The target is a nuclear transport factor 2 family protein from an unclassified Mycobacterium.

Target sequence: MEADKEQIAEVLIRYAIGIDSKDWPLLRSCWTDEIDVDYQQLGRFTSADALTEVMARLHENMGPTYHRLSNFVIDIDEVGDRATVRSYVHAVLMLQPGDSTNWVDALGHYDDVFVRTADGWRISERVSRTARTLTGGDLAAAAAAAGVEGLE

Starting minibinder: MKVEFIRGDKVVKKGEAKSKKELAEIAKELAKEVYEELKETENFSEDVDVFITAFEVKLDSGKYYLIQLYRLKGKKEPVVVNFKEYEPKN

This is the structural model for those sequences.
């Protein structure tokens, strides 16, 4: 039970580090193959491969990102093969490589279901809830830098 | 060219477009629809300074694009902030 909670927390940390390091195999390793994930604005995903590809495409043109997860509430079922997990997420995303003046700051939480697999605990379900999103810098300049100029 | 717009891993729109500009205009309308849909949910927060949406666009030519859009608080028209071509992975 205590070792299970430590492993679950480690998977949440790997999730954050996978994205922030752009280590997509590490991110992929956090999930079961089939998932039920609702990232609201980004949509719903039923495949961890599809989710990972979209995450990679969204982040490849960004500068540094910092996903901080905390406040884990982990409830492992009586059998010991499923867990419900609440975590807080605070993500700061620099929108451009080499430039920290344009950014998004998002605060919210995840409600996850983890399952025990032969290879350890994995995320099988997630609902992402964004409580607040802030921006800084100049979003018009960020849009220009992101290559919107090629729309003809 | 025939196109499919994908949000998450679901096709949300099928259509035709002649240019990247037309793709961007379709994506803007879809982003408005997503905003209005989520605005009606119990968990939507009006305290978001930016509402971020993204679509993958699959063309019948085999090309893929990612289109990412921001909608700022107080403005109805989203802005395209990322429009990148990708090759499908094997």
């Amino acid at each position: 039970m205590e070792a299970d909670k430590e492993q679950i927390a480690e998977v949440l940390i790997r999730y954050a580090i996978g994205i922030d390091s752009k280590d997509w195999p590490l991110l992929r390793s956090c999930w079961t193959d089939e998932i039920d994930v609702d990232y609201q604005q980004l949509g719903r995903f039923t495949s961890a491969d599809a989710l990972t590809e979209v995450m990679a495409r969204l982040h490849e043109n960004m500068g540094p990102t910092y996903h901080r997860l905390s406040n884990f509430v982990i409830d492992i079922d009586e059998v010991g093969d499923r867990a419900t997990v609440r975590s807080y997420v605070h993500a700061v995303l620099m929108l451009q490589p080499g430039d920290s003046t344009n950014w998004v700051d998002a605060l919210g939480h995840y409600d996850d279901v983890f399952v025990r697999t032969a290879d350890g605990w994995r995320i099988s379900e997630r609902v992402s809830r964004t409580a607040r999103t802030l921006t800084g810098g100049d979003l018009a300049a960020a849009a220009a830098a992101a290559g919107v100029e090629g729309l003809e | 060219m025939k196109v499919e717009f994908i949000r998450g891993d679901k096709v949300v729109k099928k259509g035709e477009a002649k240019s990247k500009k037309e793709l961007a205009e379709i994506a803007k309308e879809l982003a408005k629809e997503v905003y209005e849909e989520l605005k009606e949910t119990e968990n939507f927060s009006e305290d978001v300074d930016v509402f971020i949406t993204a679509f993958e666009v699959k063309l019948d030519s085999g090309k893929y694009y990612l289109i990412q859009l921001y909608r700022l608080k107080g403005k109805k028209e989203p802005v395209v902030v990322n429009f990148k071509e990708y090759e499908p992975k094997n």

All structures and outcomes here are computed rather than measured, with each effect drawn from a comparison of predicted interfaces.

Q: If D9H and V50P were made in the starting binder, would you call the result stronger or weaker?

A: Much weaker, by prediction. In a binder loop, His9 keeps hydrogen bonds to target Thr46 but loses Asp9's backbone pairing with target Arg44. In strand 3, Pro50 gives up valine's contact with target Val104, and neighboring Asp49 loses its backbone pairing with target Thr133. Either substitution could be responsible. The start remains the current lead.

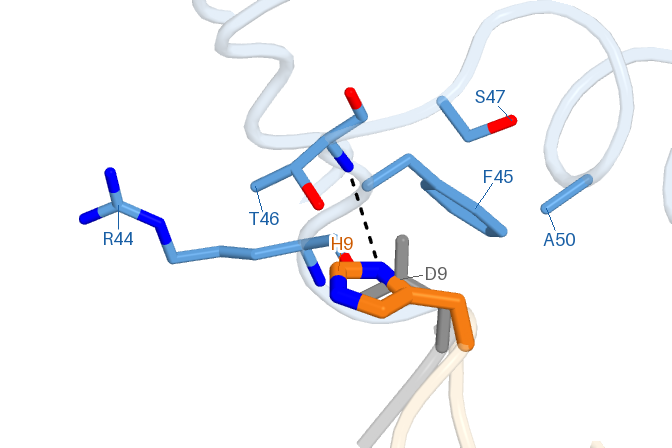
D9H beside target Arg44, Phe45 and Thr46, with the old side chain gray, the new one orange and target residues blue. Dashes in these pictures mark polar contacts in a single prediction; the text counts only contacts that most of the models share.

Q: Is G8V harmful or helpful?

A: Very harmful, the prediction suggests. Binder Gly8, in a loop, pairs its backbone with target Leu42. Valine instead rests against target Gly43 and Phe45, and the next backbone bond, from binder Asp9 to target Arg44, also disappears. A side chain here probably distorts the loop.

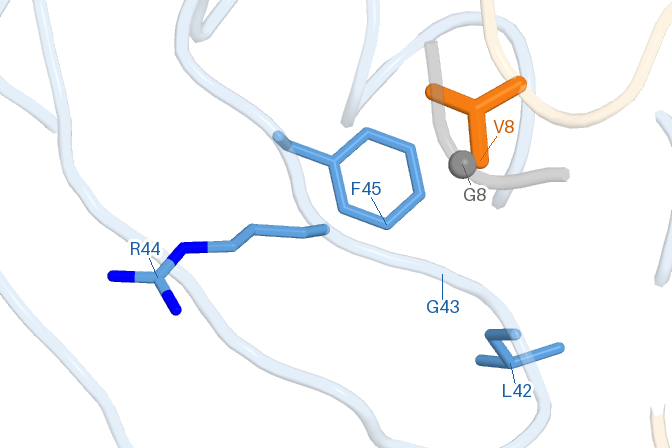
G8V near target Leu42, Gly43, Arg44 and Phe45.

Q: Does R7V compromise recognition of the target?

A: Yes, predicted recognition suffers. From binder strand 1, Arg7 hydrogen-bonds to the backbone of target Gln40 and Gln41. Valine's short, nonpolar side chain cannot supply such bonds and only grazes this stretch.

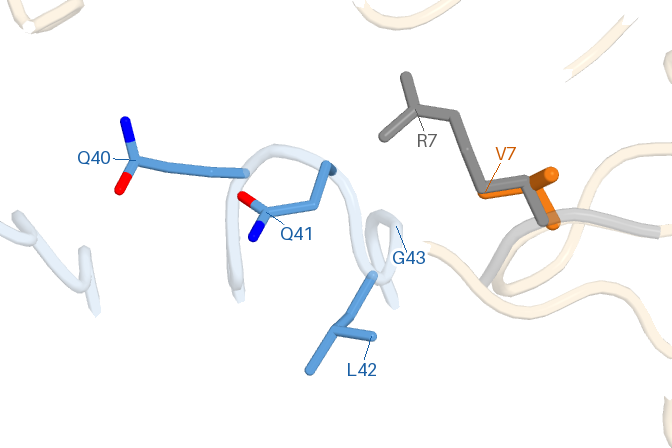
R7V alongside target Gln40, Gln41, Leu42 and Gly43.

Q: Hypothetically, would A54M make binding worse or better?

A: Neither, as modelled. Ala54 in binder strand 3 hardly reaches the target, whereas methionine nestles against its Leu42, Val54 and Leu58. However, binder Leu66 and Gln68 lose contact with that same Leu58, so the new packing may merely replace the old.

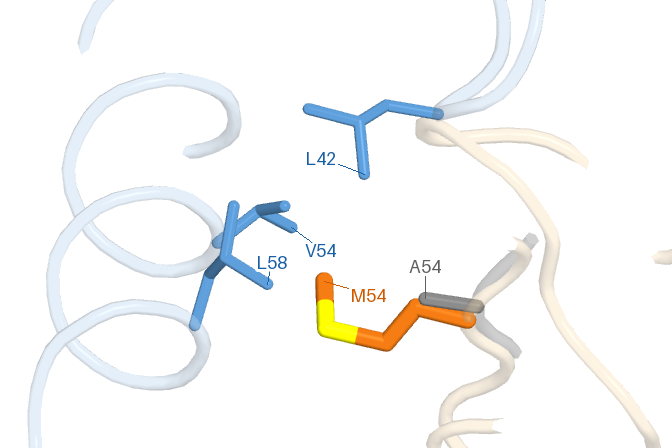
A54M with target Leu42, Val54 and Leu58.

Q: If G8T were made, would you expect a stronger or weaker binder?

A: A far weaker one is predicted. Threonine hydrogen-bonds to the backbone of target Arg44, yet the binder loop again loses its backbone-to-backbone pairing with target Leu42 and Arg44. Since polar and nonpolar replacements fare alike, glycine's small size or flexibility is probably what matters.

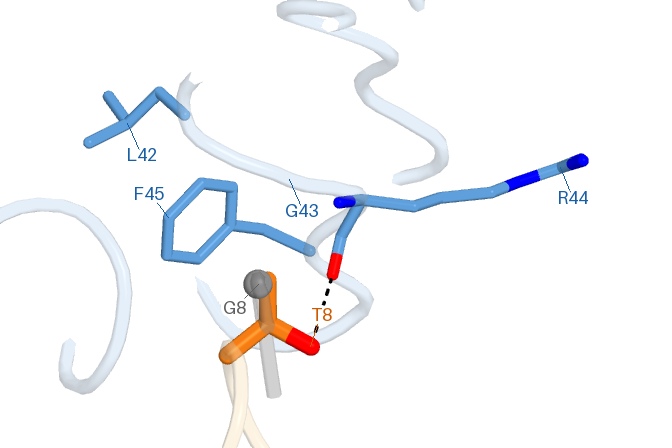
G8T near target Leu42, Gly43, Arg44 and Phe45.

Q: Is N43Y harmful or helpful?

A: Neither, according to the prediction. Asparagine and tyrosine at this binder loop position both lie against target Arg129, and the ring finds no additional partner.

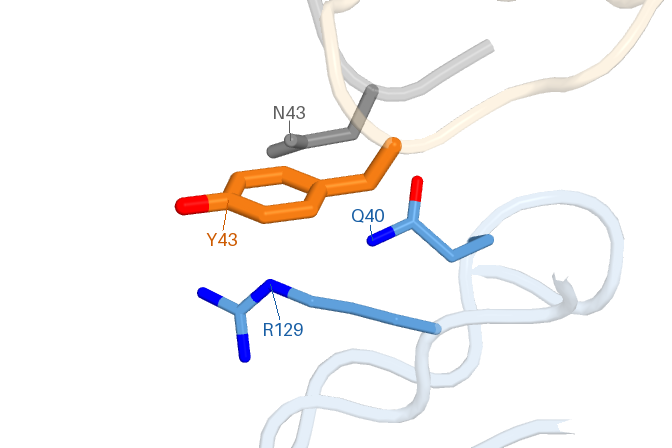
N43Y with target Gln40 and Arg129.

Q: Do S45V and E87G together compromise recognition?

A: No, computed recognition is essentially unaffected. Binder loop residue 45 exchanges serine's hydrogen bond to the backbone of target Ala131 for valine's packing against that residue. Binder position 87, also in a loop, has no lasting target contact before or after.

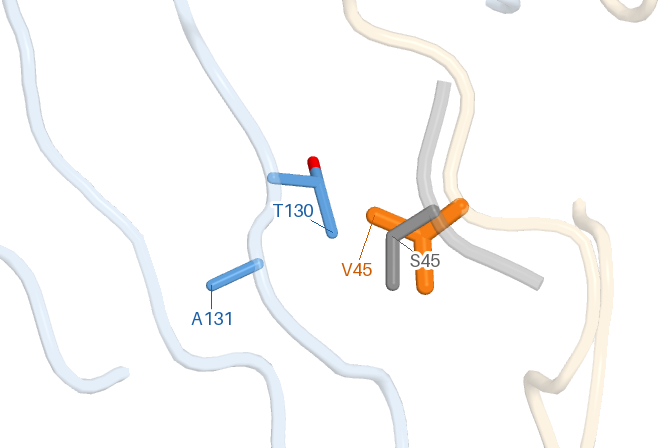
S45V beside target Thr130 and Ala131.

Q: Would S45V combined with E56G make binding worse or better?

A: Neither better nor worse, by prediction. Binder Val45 again meets target Ala131, while glycine in strand 3 removes the salt bridge from binder Glu56 to target Arg57. That charge pair seems dispensable, perhaps because water competes for both partners.

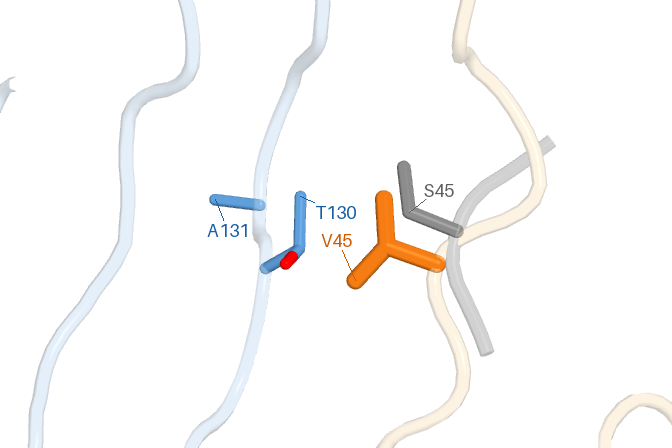
S45V with target Thr130 and Ala131.

Q: If D9E were made, would you call this candidate stronger or weaker?

A: Neither; its predicted binding is comparable. Binder Glu9 preserves the bonds to target Arg44 and Thr46, and the longer residue also reaches target Ser47 and Ala50. Elsewhere, binder Ser45 loses its bond to target Ala131, and binder Asp49 trades a bond with target Thr133 for one with Thr135. Gains and losses may cancel.

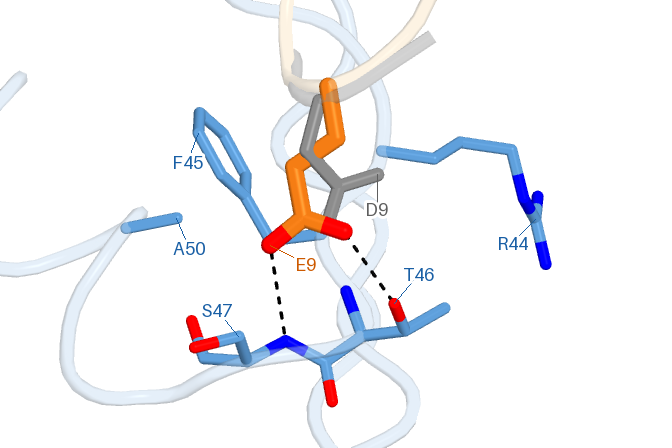
D9E near target Arg44, Thr46, Ser47 and Ala50.

Q: Is V34A harmful or helpful?

A: Apparently neither, as computed. Val34 in binder helix 1 only brushes target Gln41, so alanine has little interface contact to give up.

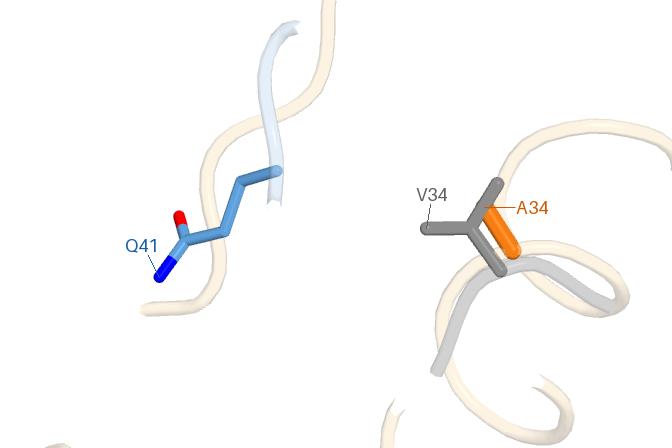
V34A beside target Gln41.

Q: Do D9G and L66Q compromise recognition of the target?

A: Yes, recognition is predicted to decline. Binder Gly9 loses the bonds to target Arg44 and Thr46. In binder strand 4, polar Gln66 stays against target Arg57 but lacks leucine's hydrophobic contact with target Leu58. The binder also shifts position, and the cost cannot be assigned to either substitution alone.

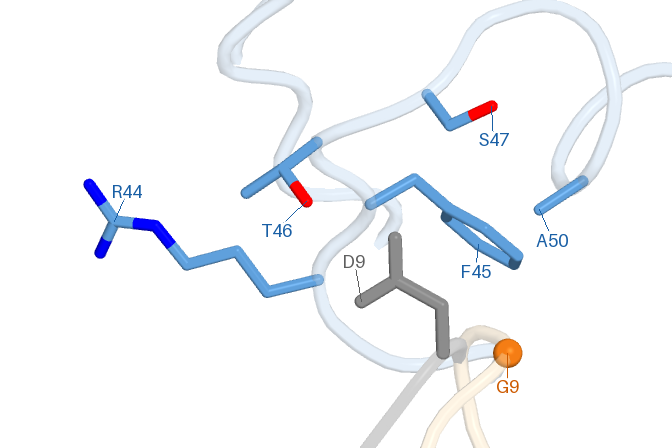
D9G near target Arg44, Phe45 and Thr46.

Q: Hypothetically, would R7Y make this binder worse or better?

A: Worse, in the prediction. Tyrosine lies along target Gln41, Leu42 and Gly43 and keeps the hydrogen bond to the backbone of target Gln40, but loses the one to Gln41. As with valine, the likely shortcoming is that it cannot match arginine's reach and multiple hydrogen-bond donors.

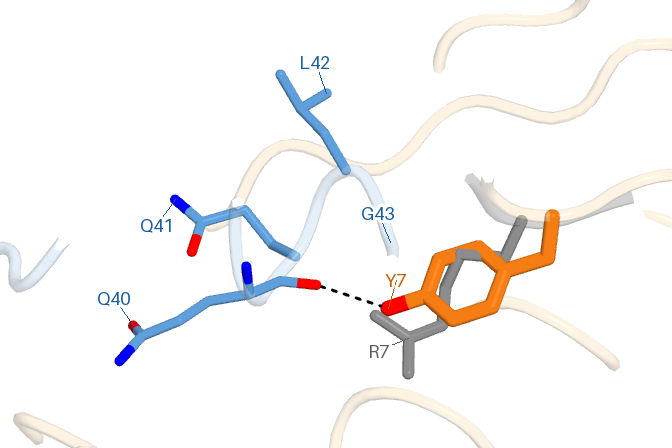
R7Y alongside target Gln40, Gln41, Leu42 and Gly43.

Q: If L66F were made, would you call the result a stronger or weaker binder?

A: Stronger, as predicted, and this candidate replaces the start as the current lead. In binder strand 4, phenylalanine touches target Arg57 and Leu58 just as leucine does, so the contacts alone do not explain the gain. Its broader ring may cover Leu58 and the nonpolar stem of Arg57 more fully.

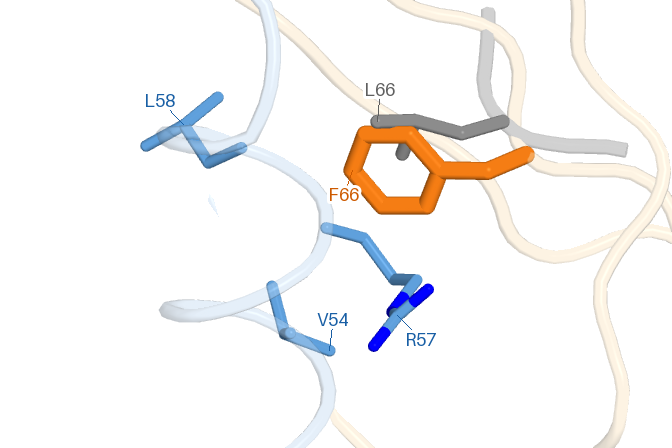
L66F with target Val54, Arg57 and Leu58.

Q: Is adding E42N and V48N harmful or helpful?

A: Helpful, the prediction suggests, and both join L66F in the current lead. In a binder loop, Asn42 skims target Gln40, Gln41 and Thr130, where glutamate has no stable contact, and position 48 moves from target Thr133 to Leu134. Binder Phe44 now meets target Gln41, while binder Phe51 gains a backbone hydrogen bond to Gln41 and contact with target Leu42. These gains may outweigh lost contacts with target Arg129 and Ala131, though neither substitution can be credited separately.

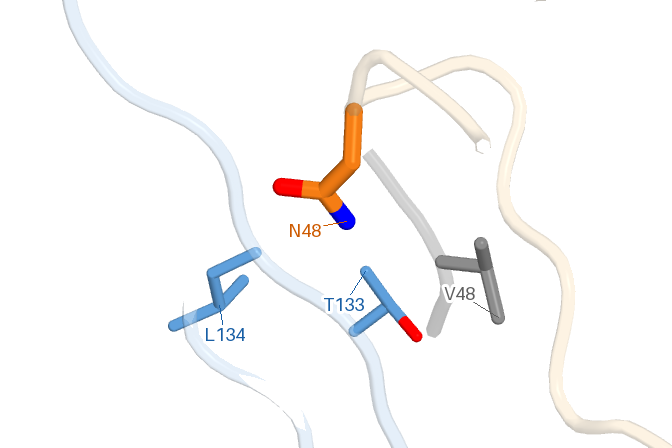
V48N near target Thr133 and Leu134, with the old binder overlaid on the new pose.

Q: Does F66L compromise recognition by the current lead?

A: Yes, modelled recognition is poorer, so Phe66 stays. In the current lead, this binder ring reaches target Val54 as well as Arg57 and Leu58; leucine misses Val54. The recently gained contacts of binder Phe44 and Phe51 also vanish, suggesting that the ring helps seat the wider interface.

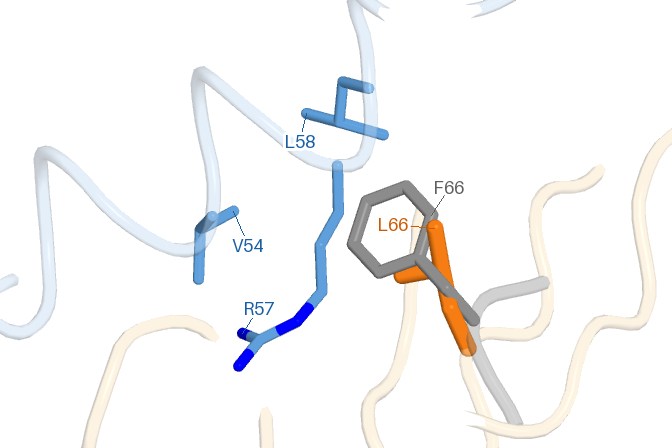
F66L with target Val54, Arg57 and Leu58.

Q: Hypothetically, would N43R and L72M make binding worse or better?

A: Neither, by prediction, and they are not carried forward. Both sit in binder loops. Asn43 only grazes target Ala131, whereas arginine forms a salt bridge with target Asp38 and touches Gln40. Met72 keeps leucine's contacts with target Leu139 and Ala140. The binder shifts, and its Phe51 loses the bond to target Gln41 and contact with Leu42, possibly offsetting the new bridge.

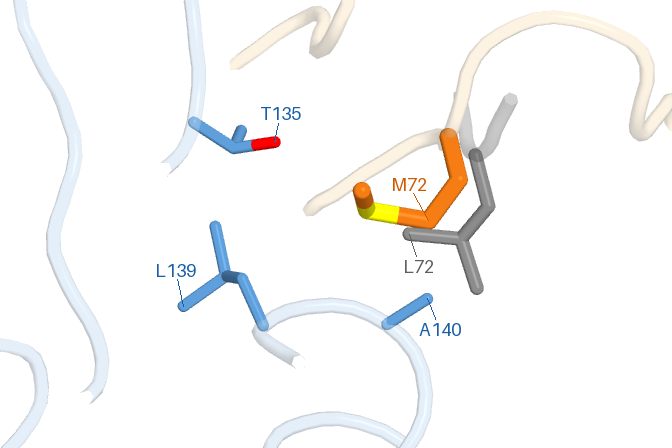
L72M near target Thr135, Leu139 and Ala140.

The best candidate overall carries E42N, V48N and L66F, and is predicted to bind far better than the start, with a confidently modelled interface.

Final sequence: MKVEFIRGDKVVKKGEAKSKKELAEIAKELAKEVYEELKETNNFSEDNDVFITAFEVKLDSGKYYFIQLYRLKGKKEPVVVNFKEYEPKN

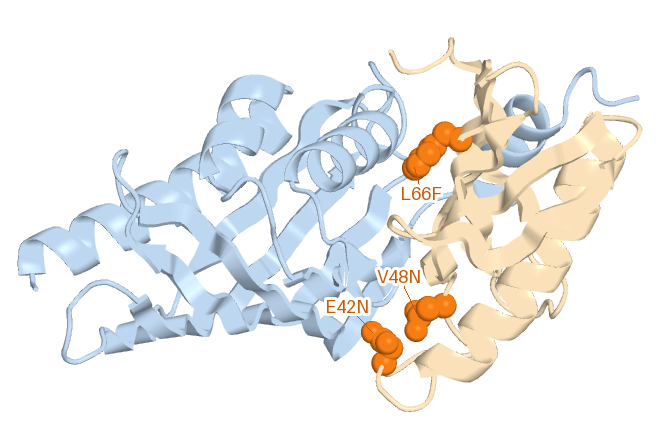
The whole final complex, with the target pale blue, the binder pale orange and the side chains changed by E42N, V48N and L66F as orange spheres.

Against this target, the predictions favor a binder that hydrogen-bonds along the target backbone from Gln40 to Thr46. That calls for arginine at binder position 7, glycine at 8, and aspartate or glutamate at 9. They also favor phenylalanine over leucine at binder position 66, facing the target helix at Val54, Arg57 and Leu58. Asparagines at binder positions 42 and 48 are favored as a pair, in an arrangement that sets binder Phe44 and Phe51 against target Gln41.

Extra bulk at binder positions 43 and 54 brings no clear predicted benefit, and the salt bridge from position 56 appears optional. The predictions argue against branched side chains at binder position 8 and against valine or tyrosine at 7. They also disfavor D9H with V50P and D9G with L66Q, combinations that both disrupt backbone pairing with the target.